Designing a minibinder against a polymer-forming cytoskeletal protein

The target is a polymer-forming cytoskeletal protein from Comamonadaceae.

Target sequence: MNDRTNEAGCIVIGEGVTVSGKFVVPGRAVINGSLEGDLQADEILVGAQGKLVGNIKVRKADVFGEVHDTLLASEHLIIRSTGRVNGNASYGEIEIERGGLVQGAIVPAKAAVAVPAVLKPADLQIVSGQ

Starting binder: SISFFPAYLKIDKPGNNIYIDMRISISPEDISKFIRLFTELKEENEDRKKIKIEIEQISKNELDVKITIQ

Predicted starting complex, target first:
Amino acid sequence: MNDRTNEAGCIVIGEGVTVSGKFVVPGRAVINGSLEGDLQADEILVGAQGKLVGNIKVRKADVFGEVHDTLLASEHLIIRSTGRVNGNASYGEIEIERGGLVQGAIVPAKAAVAVPAVLKPADLQIVSGQ
Amino acid sequence: SISFFPAYLKIDKPGNNIYIDMRISISPEDISKFIRLFTELKEENEDRKKIKIEIEQISKNELDVKITIQ
């Protein structure tokens, strides 16, 4: 049992368990079984045997197993070497390990966010009238 | 083995916003462990007005659990 599950409300869905429905949990969700539906949490870990289907909204996602349909990871999405993300994935930052797979649409969570324009001098500080 | 493989929820900070409305599919051999888990969770929190836990067995292998924590 991982001690980190004790810091906030969390849920663990074990292998061989299939659940469906709506889940709003303020902390961490660990999915080693099968979950279908709506999930909102701070962090998710989808274990290598885990399968997650539906509308998933988190801050951070760590994917060893399968995620289908819609995943929003507003800060960070990590797709591990066994991980599979099928459908629409939105992310703040994304990391895909060698062997990880994404099939479908991948977009930044803030599609209207300014281009990373750290190389544009005009965005620094400015002098009026320029 | 003794693996705690069913879903479980740990409530260690009262007042956290939690909403779970789920149907659990699990073998008939294990469903009584789930019912006991959620019943114990309900009893541990029966004095807390912001915590509502509803448990309904639908069939030999299906359990509806609704947990609301405001």
């Amino acid at each position: 049992m991982n001690d980190r599950t004790n810091e906030a409300g969390c849920i663990v869905i074990g292998e061989g368990v299939t659940v469906s429905g709506k889940f709003v949990v303020p902390g961490r969700a660990v999915i080693n079984g099968s979950l279908e539906g709506d999930l909102q949490a701070d962090e998710i870990l989808v274990g290598a045997q885990g399968k997650l289907v539906g509308n998933i909204k988190v801050r951070k996602a760590d994917v060893f197993g399968e995620v289908h349909d819609t995943l929003l990871a507003s800060e960070h999405l990590i797709i591990r070497s066994t991980g599979r993300v099928n459908g629409n994935a939105s992310y703040g930052e994304i990391e895909i390990e060698r062997g990880g797979l994404v099939q479908g649409a991948i977009v930044p969570a803030k599609a209207a966010v300014a281009v990373p324009a750290v190389l544009k001098p005009a965005d620094l500080q400015i002098v009026s009238g320029q | 083995s003794i693996s705690f493989f069913p879903a479980y929820l740990k409530i260690d900070k009262p007042g956290n916003n939690i909403y779970i409305d789920m149907r659990i599919s699990i073998s008939p051999e294990d469903i009584s462990k789930f019912i006991r888990l959620f019943t114990e969770l309900k009893e541990e929190n029966e004095d807390r007005k912001k915590i509502k836990i509803e448990i309904e067995q639908i069939s030999k292998n299906e359990l509806d659990v609704k947990i609301t924590i405001q």

Every structure and effect described here comes from computation, and none from experiment.

1. We begin with p.Ile18Met, in the binder's second strand. The starting design, our parent sequence, has no reliable placement on the target. So, the variant versus the parent: it is predicted to bind far more tightly. Met18 settles against target Gly9 and Pro26, where a flexible, unbranched side chain may fit more easily than isoleucine. This becomes the parent sequence.

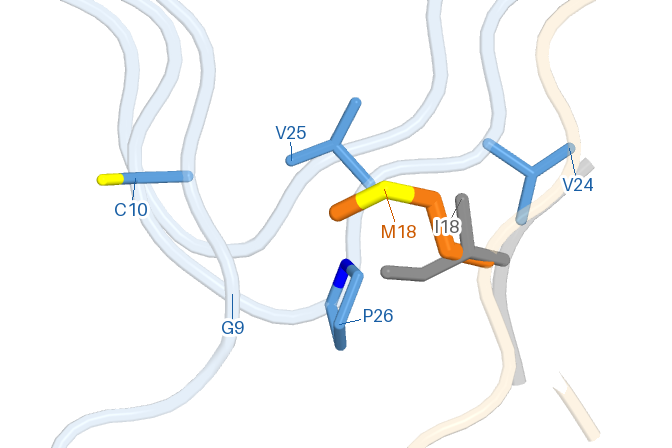
Close-up of p.Ile18Met near target Gly9, Cys10 and Pro26, with the old side chain gray, the new one orange and target residues blue. Throughout, dashed lines are the polar contacts of just the one model drawn; the text follows the consensus of the predictions, so the two can differ.

2. Next door is p.Tyr19Val. Binder Tyr19 rests on target Lys22 and Val24, with a backbone hydrogen bond to Val24. Predicted binding by the variant trails that of the parent sequence, which we keep. Valine preserves both interactions with Val24 but seems too short to reach Lys22.

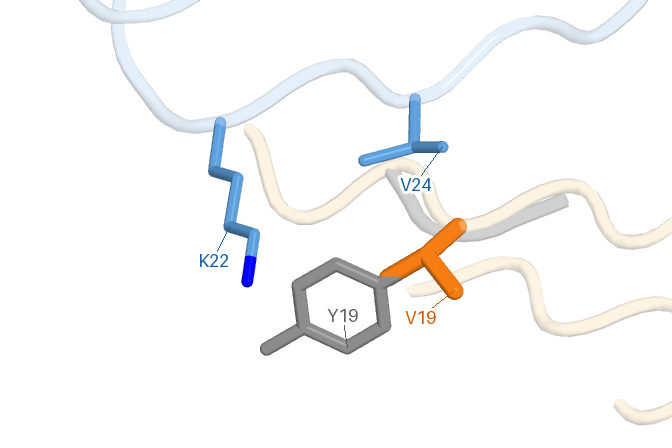
Close-up of p.Tyr19Val with target Lys22 and Val24.

3. Now take p.Pro6Leu + p.Lys13Ser, both in binder loops. Pro6 grazes target Val12 and Glu15, and Lys13 leans on target Asn6. Carrying these changes, the binder is probably about as strong as the parent sequence, which stays. Leu6 only brushes target Ile11 and Val12. Ser13 loses touch, but binder Lys10 picks up target Asn6, perhaps compensating.

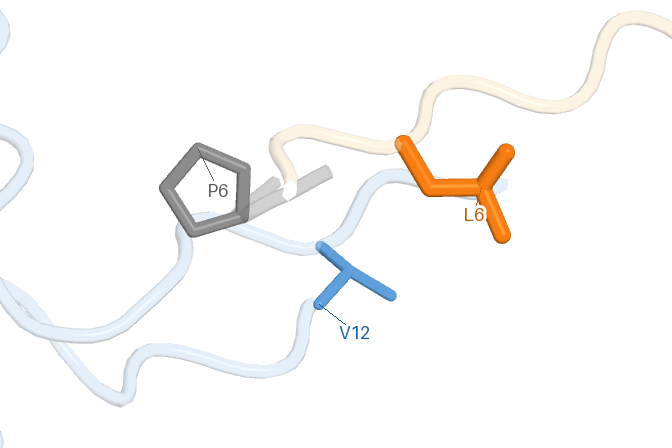
Close-up of p.Pro6Leu with target Val12, the old binder laid onto the new pose.

4. This candidate is p.Lys10Leu + p.Asp12Pro + p.Ser25Thr. Binder strand residues Lys10 and Ser25 touch and pair backbones with target Cys10 and Thr18, respectively, while loop residue Asp12 skims target Ala8 and Gly9. There is reason to expect stronger binding, and all three changes go forward. Leu10 and Thr25 keep the backbone bonds, though Thr25 loses the packing, and Pro12 nestles against target Gly9 and Pro26. Replacing charges with nonpolar surface may suit this patch, but we cannot credit any one change.

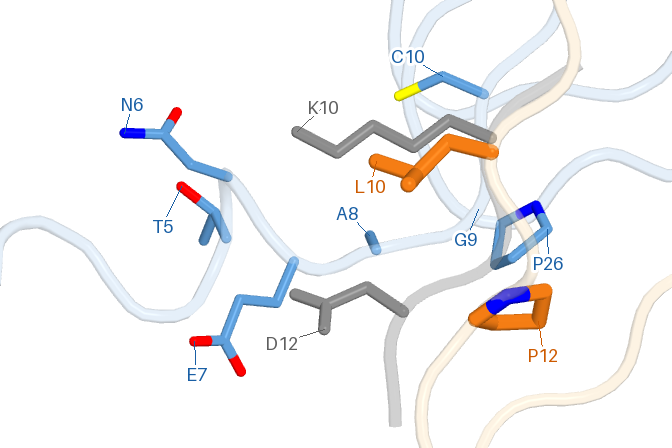
Close-up of p.Asp12Pro and p.Lys10Leu with target Ala8, Gly9, Cys10 and Pro26.

5. Consider p.Pro6Val + p.Leu9Trp + p.Met18Tyr. Binder Pro6 now has a backbone bond to target Gly14, Leu9 lies against target Ile11, and Met18 against target Gly9 and Pro26. The resulting complex is likely far looser, so the parent sequence stands. Val6 meets target Val12, Trp9 finds no lasting partner, and Tyr18 moves to target Val25 and Pro26. Despite some new packing elsewhere, binder Tyr8 and Leu10 lose their backbone bonds, suggesting that the bulky rings may disturb strand pairing.

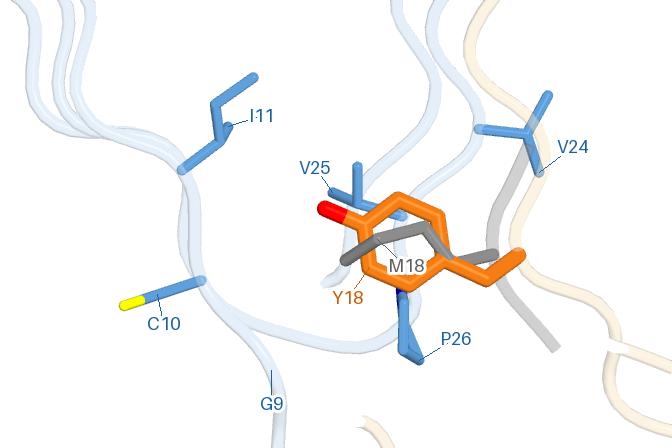
Close-up of p.Met18Tyr with target Gly9, Val25 and Pro26.

6. We turn to p.Ala7Pro + p.Asn17Gly. Binder Ala7, in a loop, lightly touches target Val12 and Gly14, and Asn17, in the second strand, brushes target Val24 and Pro26. Against the parent sequence, this variant is predicted to bind more tightly, and we adopt it. Gly17 stays marginal, Pro7 sits on target Gly16, and the pose shifts. Binder Tyr8 moves its backbone bond from target Val12 to Gly14, Leu10 moves its own from Cys10 to Val12, and Pro6 trades its bond for contact with Glu15. The new alignment plausibly fits better, though either change could be responsible.

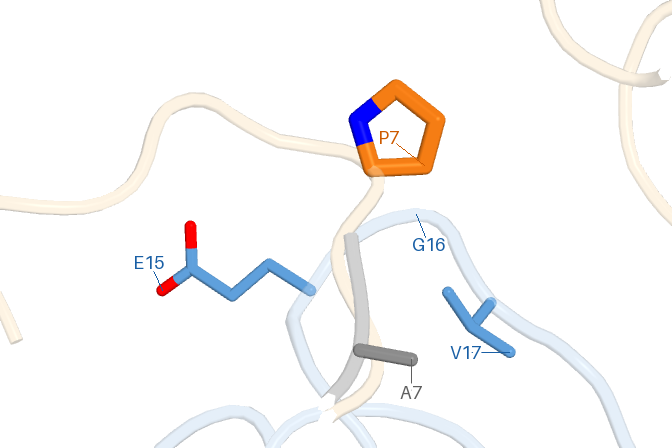
Close-up of p.Ala7Pro with target Glu15, Gly16 and Val17, the old binder laid onto the new pose.

7. We revisit p.Tyr19Val, with binder Tyr19 still spanning target Lys22 and Val24. Modelled binding resembles that of the parent sequence, which is retained. Valine again holds only Val24, so the local contacts don't explain why the earlier penalty disappears. Perhaps the shifted pose depends less on this ring.

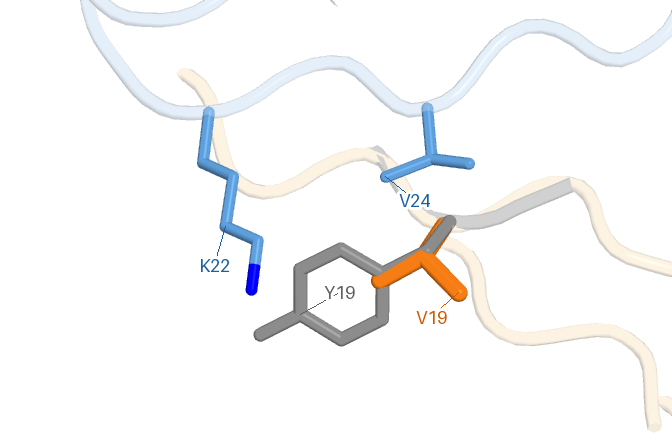
Close-up of p.Tyr19Val beside target Lys22 and Val24.

8. Here is p.Leu9Ile, in the binder's first strand, where leucine now contacts target Ile13. With it, the binder is probably no stronger or weaker, and the parent sequence remains. Ile9 reaches target Ile11, Ile13 and Val17, but binder Tyr8 loses its packing against target Val12 and Glu15. Gain and loss may cancel.

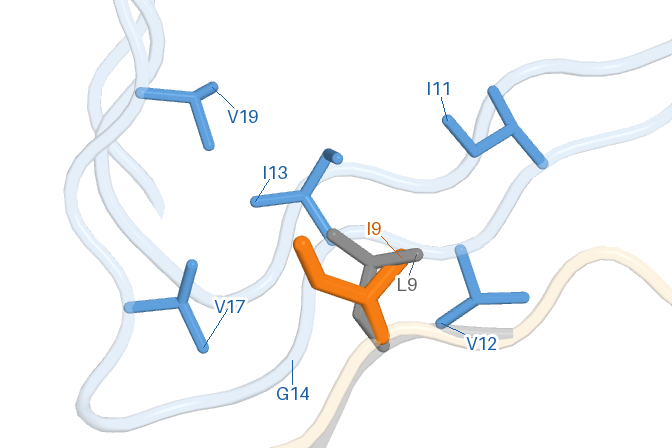
Close-up of p.Leu9Ile with target Ile11, Ile13 and Val17.

9. This candidate combines p.Leu9Ile + p.Tyr19Val + p.Ile26Val. Binder Leu9 meets target Ile13, Tyr19 covers target Lys22 and Val24, and loop residue Ile26 touches target Val17. We expect binding to be neither stronger nor weaker, so nothing is adopted. Ile9 repeats its trade with Tyr8, Val19 gives up target Lys22, and Val26 still reaches target Val17. Similar hydrophobic side chains seem tolerated.

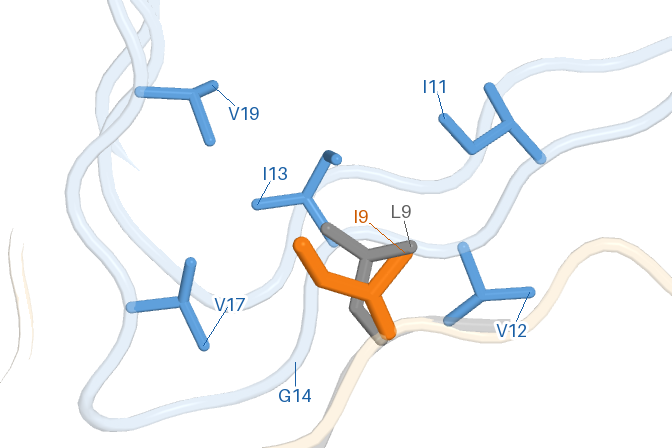
Close-up of p.Leu9Ile among target Ile11, Val12, Ile13 and Val17.

10. With p.Glu62Gln we move to the binder's fourth strand, where glutamate has no persistent contact with the target. The complex is likely about as tight as with the parent sequence, which we keep. Glutamine makes no contact either, so this charge probably matters little.

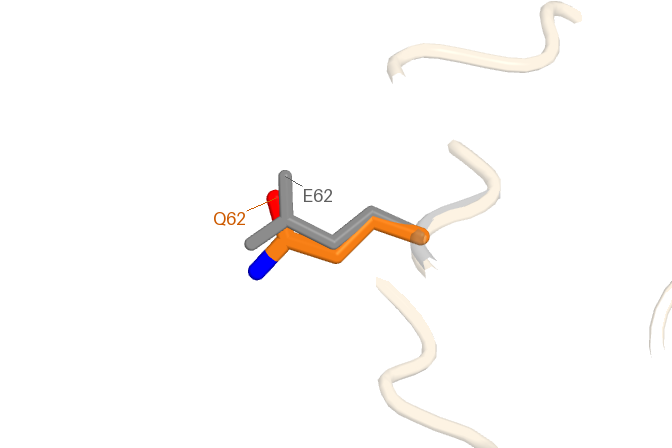
Close-up of p.Glu62Gln, with no target residue near enough to be drawn.

11. Next comes p.Ser3Pro + p.Leu9Ile + p.Ile55Val. Binder Ser3, in a loop, and Ile55, in the third strand, have no regular target partner, while Leu9 touches target Ile13. Variant and parent sequence are predicted to bind about equally, and the parent stays. Pro3 and Val55 remain uninvolved, and Ile9's wider reach again appears offset by losses at binder Tyr8.

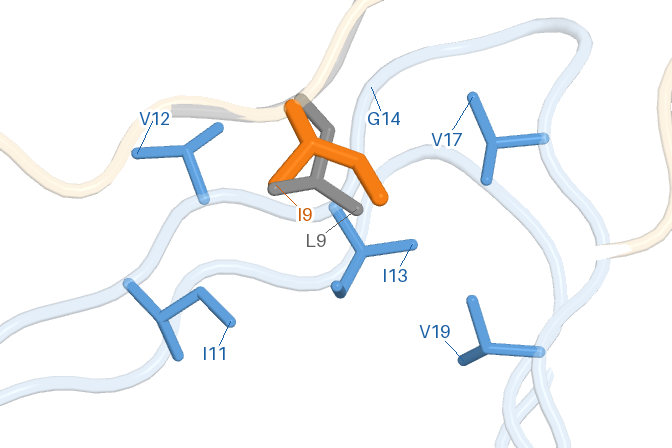
Close-up of p.Leu9Ile with target Ile11, Ile13 and Val17.

12. Now we have p.Lys13Tyr + p.Met22Phe. Binder Lys13 lies against target Ala8 and bonds to the Gly9 backbone, while Met22, in the second strand, contacts target Val19 and Phe23. Predicted binding falls far behind that of the parent sequence, so both changes are dropped. The new residues keep those contacts, yet binder Pro6 and Tyr8 lose target Glu15, and Tyr8 loses its hydrogen bond to target Asn32. One or both rings may be nudging the binder out of position.

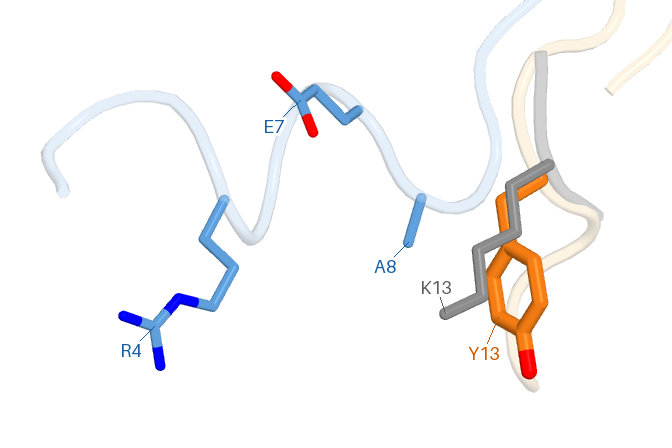
Close-up of p.Lys13Tyr with target Arg4, Glu7 and Ala8.

13. Take p.Gly15Ala + p.Ile24Val + p.Asp47Gly. In the binder's loops, Gly15 skims target Ala8, Gly9 and Pro26, and Asp47 has no steady partner. Strand residue Ile24 rests on target Val19. This binder is probably comparable in strength to the parent sequence, which continues. Ala15 meets target Ala8, Val24 keeps target Val19, and Gly47 stays uninvolved, so the interface seems little altered.

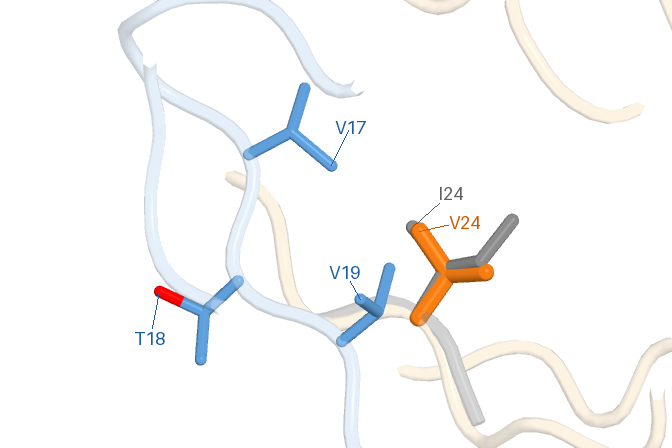
Close-up of p.Ile24Val with target Val17, Thr18 and Val19.

14. We pair p.Tyr19Val + p.Ile26Val, where the binder touches target Lys22 and Val24, and target Val17, respectively. There is reason to expect much the same binding, and the parent sequence holds. Val19 retains target Val24, Val26 merely grazes target Gly16, and binder Tyr8 loses its packing on target Val12. The preserved backbone pairing may cushion these losses.

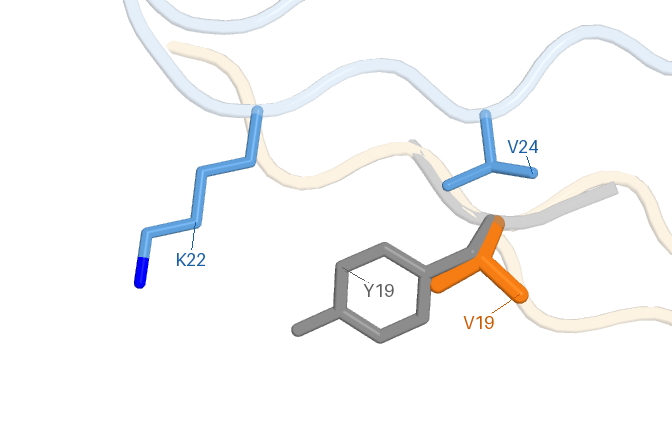
Close-up of p.Tyr19Val with target Lys22 and Val24.

15. Here p.Ile24Val stands alone, shortening the binder side chain that meets target Val19. The complex is likely no different in tightness, so we keep the parent sequence. Valine makes the same contact, suggesting that isoleucine's extra carbon is dispensable.

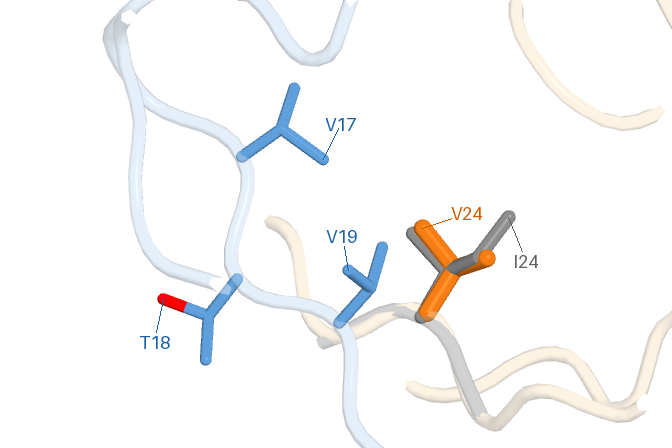
Close-up of p.Ile24Val beside target Val17, Thr18 and Val19.

16. This candidate is p.Tyr19Val + p.Asp47Gly. Binder Tyr19 lies over target Lys22 and Val24, and Asp47 has no lasting contact. Compared with the parent sequence, it is predicted to bind about the same and is not adopted. Gly47 gains no partner, and Val19 keeps its hold on target Val24, which apparently suffices in this pose.

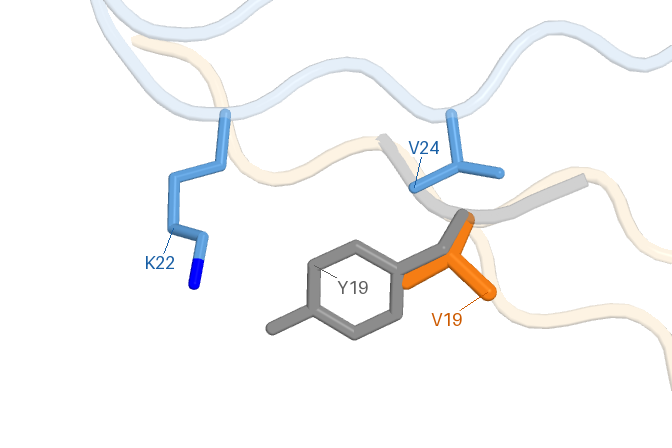
Close-up of p.Tyr19Val next to target Lys22 and Val24.

17. Consider p.Leu10Lys + p.Asp21Ile + p.Phe34Glu. Binder Leu10 touches and pairs with target Val12, Asp21 bonds to the target Lys22 backbone, and Phe34, in the first helix, leans on target Val17. Computed binding trails the parent sequence by a wide margin, and the changes are discarded. No dependable pose remains. Putting charges against valines is a plausible cause, but earlier designs docked with Lys10, and no single change is isolated.

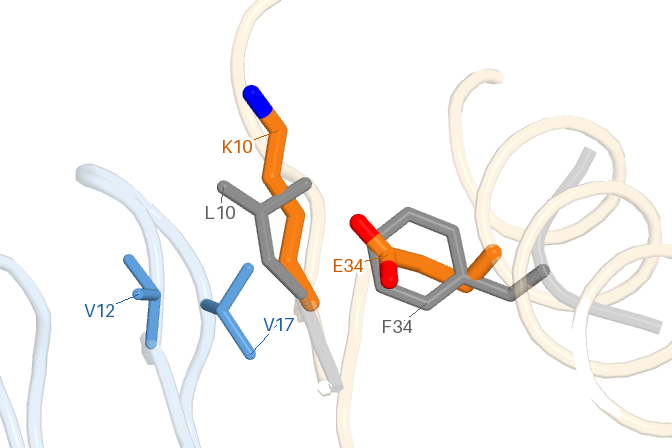
Close-up of p.Leu10Lys and p.Phe34Glu with target Val12 and Val17.

The best design overall is candidate 6, carrying p.Ala7Pro + p.Lys10Leu + p.Asp12Pro + p.Asn17Gly + p.Ile18Met + p.Ser25Thr. It has a confidently modelled interface and is predicted to bind far better than the start.

Final binder: SISFFPPYLLIPKPGNGMYIDMRITISPEDISKFIRLFTELKEENEDRKKIKIEIEQISKNELDVKITIQ

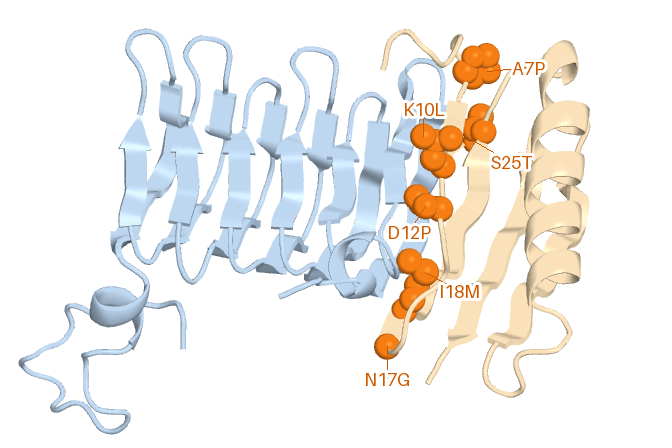
The whole final complex, with the target pale blue, the binder pale orange and side chains that differ from the start as orange spheres.

So what does this target want? The predictions favor backbone pairing along two stretches. Binder Tyr8, Leu10 and Lys13 bond to target Gly14, Val12 and Gly9, while binder Tyr19, Asp21, Arg23 and Thr25 bond to target Val24, Lys22, Ser20 and Thr18.

Around that framework, they favor moderately sized hydrophobic side chains. Binder Met18 against target Gly9, Cys10 and Pro26 is the clearest single gain. Binder Leu9, Ile11, Ile20, Met22, Ile24 and Ile26, with the larger Phe34, cover target Ile11, Ile13, Val17, Val19 and Phe23. Binder prolines at 7 and 12 arrive with predicted gains, and Tyr8 supplies a hydrogen bond to target Asn32.

In the final pose, isoleucine at binder position 9 and valine at 19, 24 or 26 are tolerated without predicted benefit, as are the changes tried away from the interface. The predictions advise against new aromatic bulk at binder positions 9, 13, 18 and 22, and against charges facing target Val12 and Val17, though both warnings rest on changes made in combination.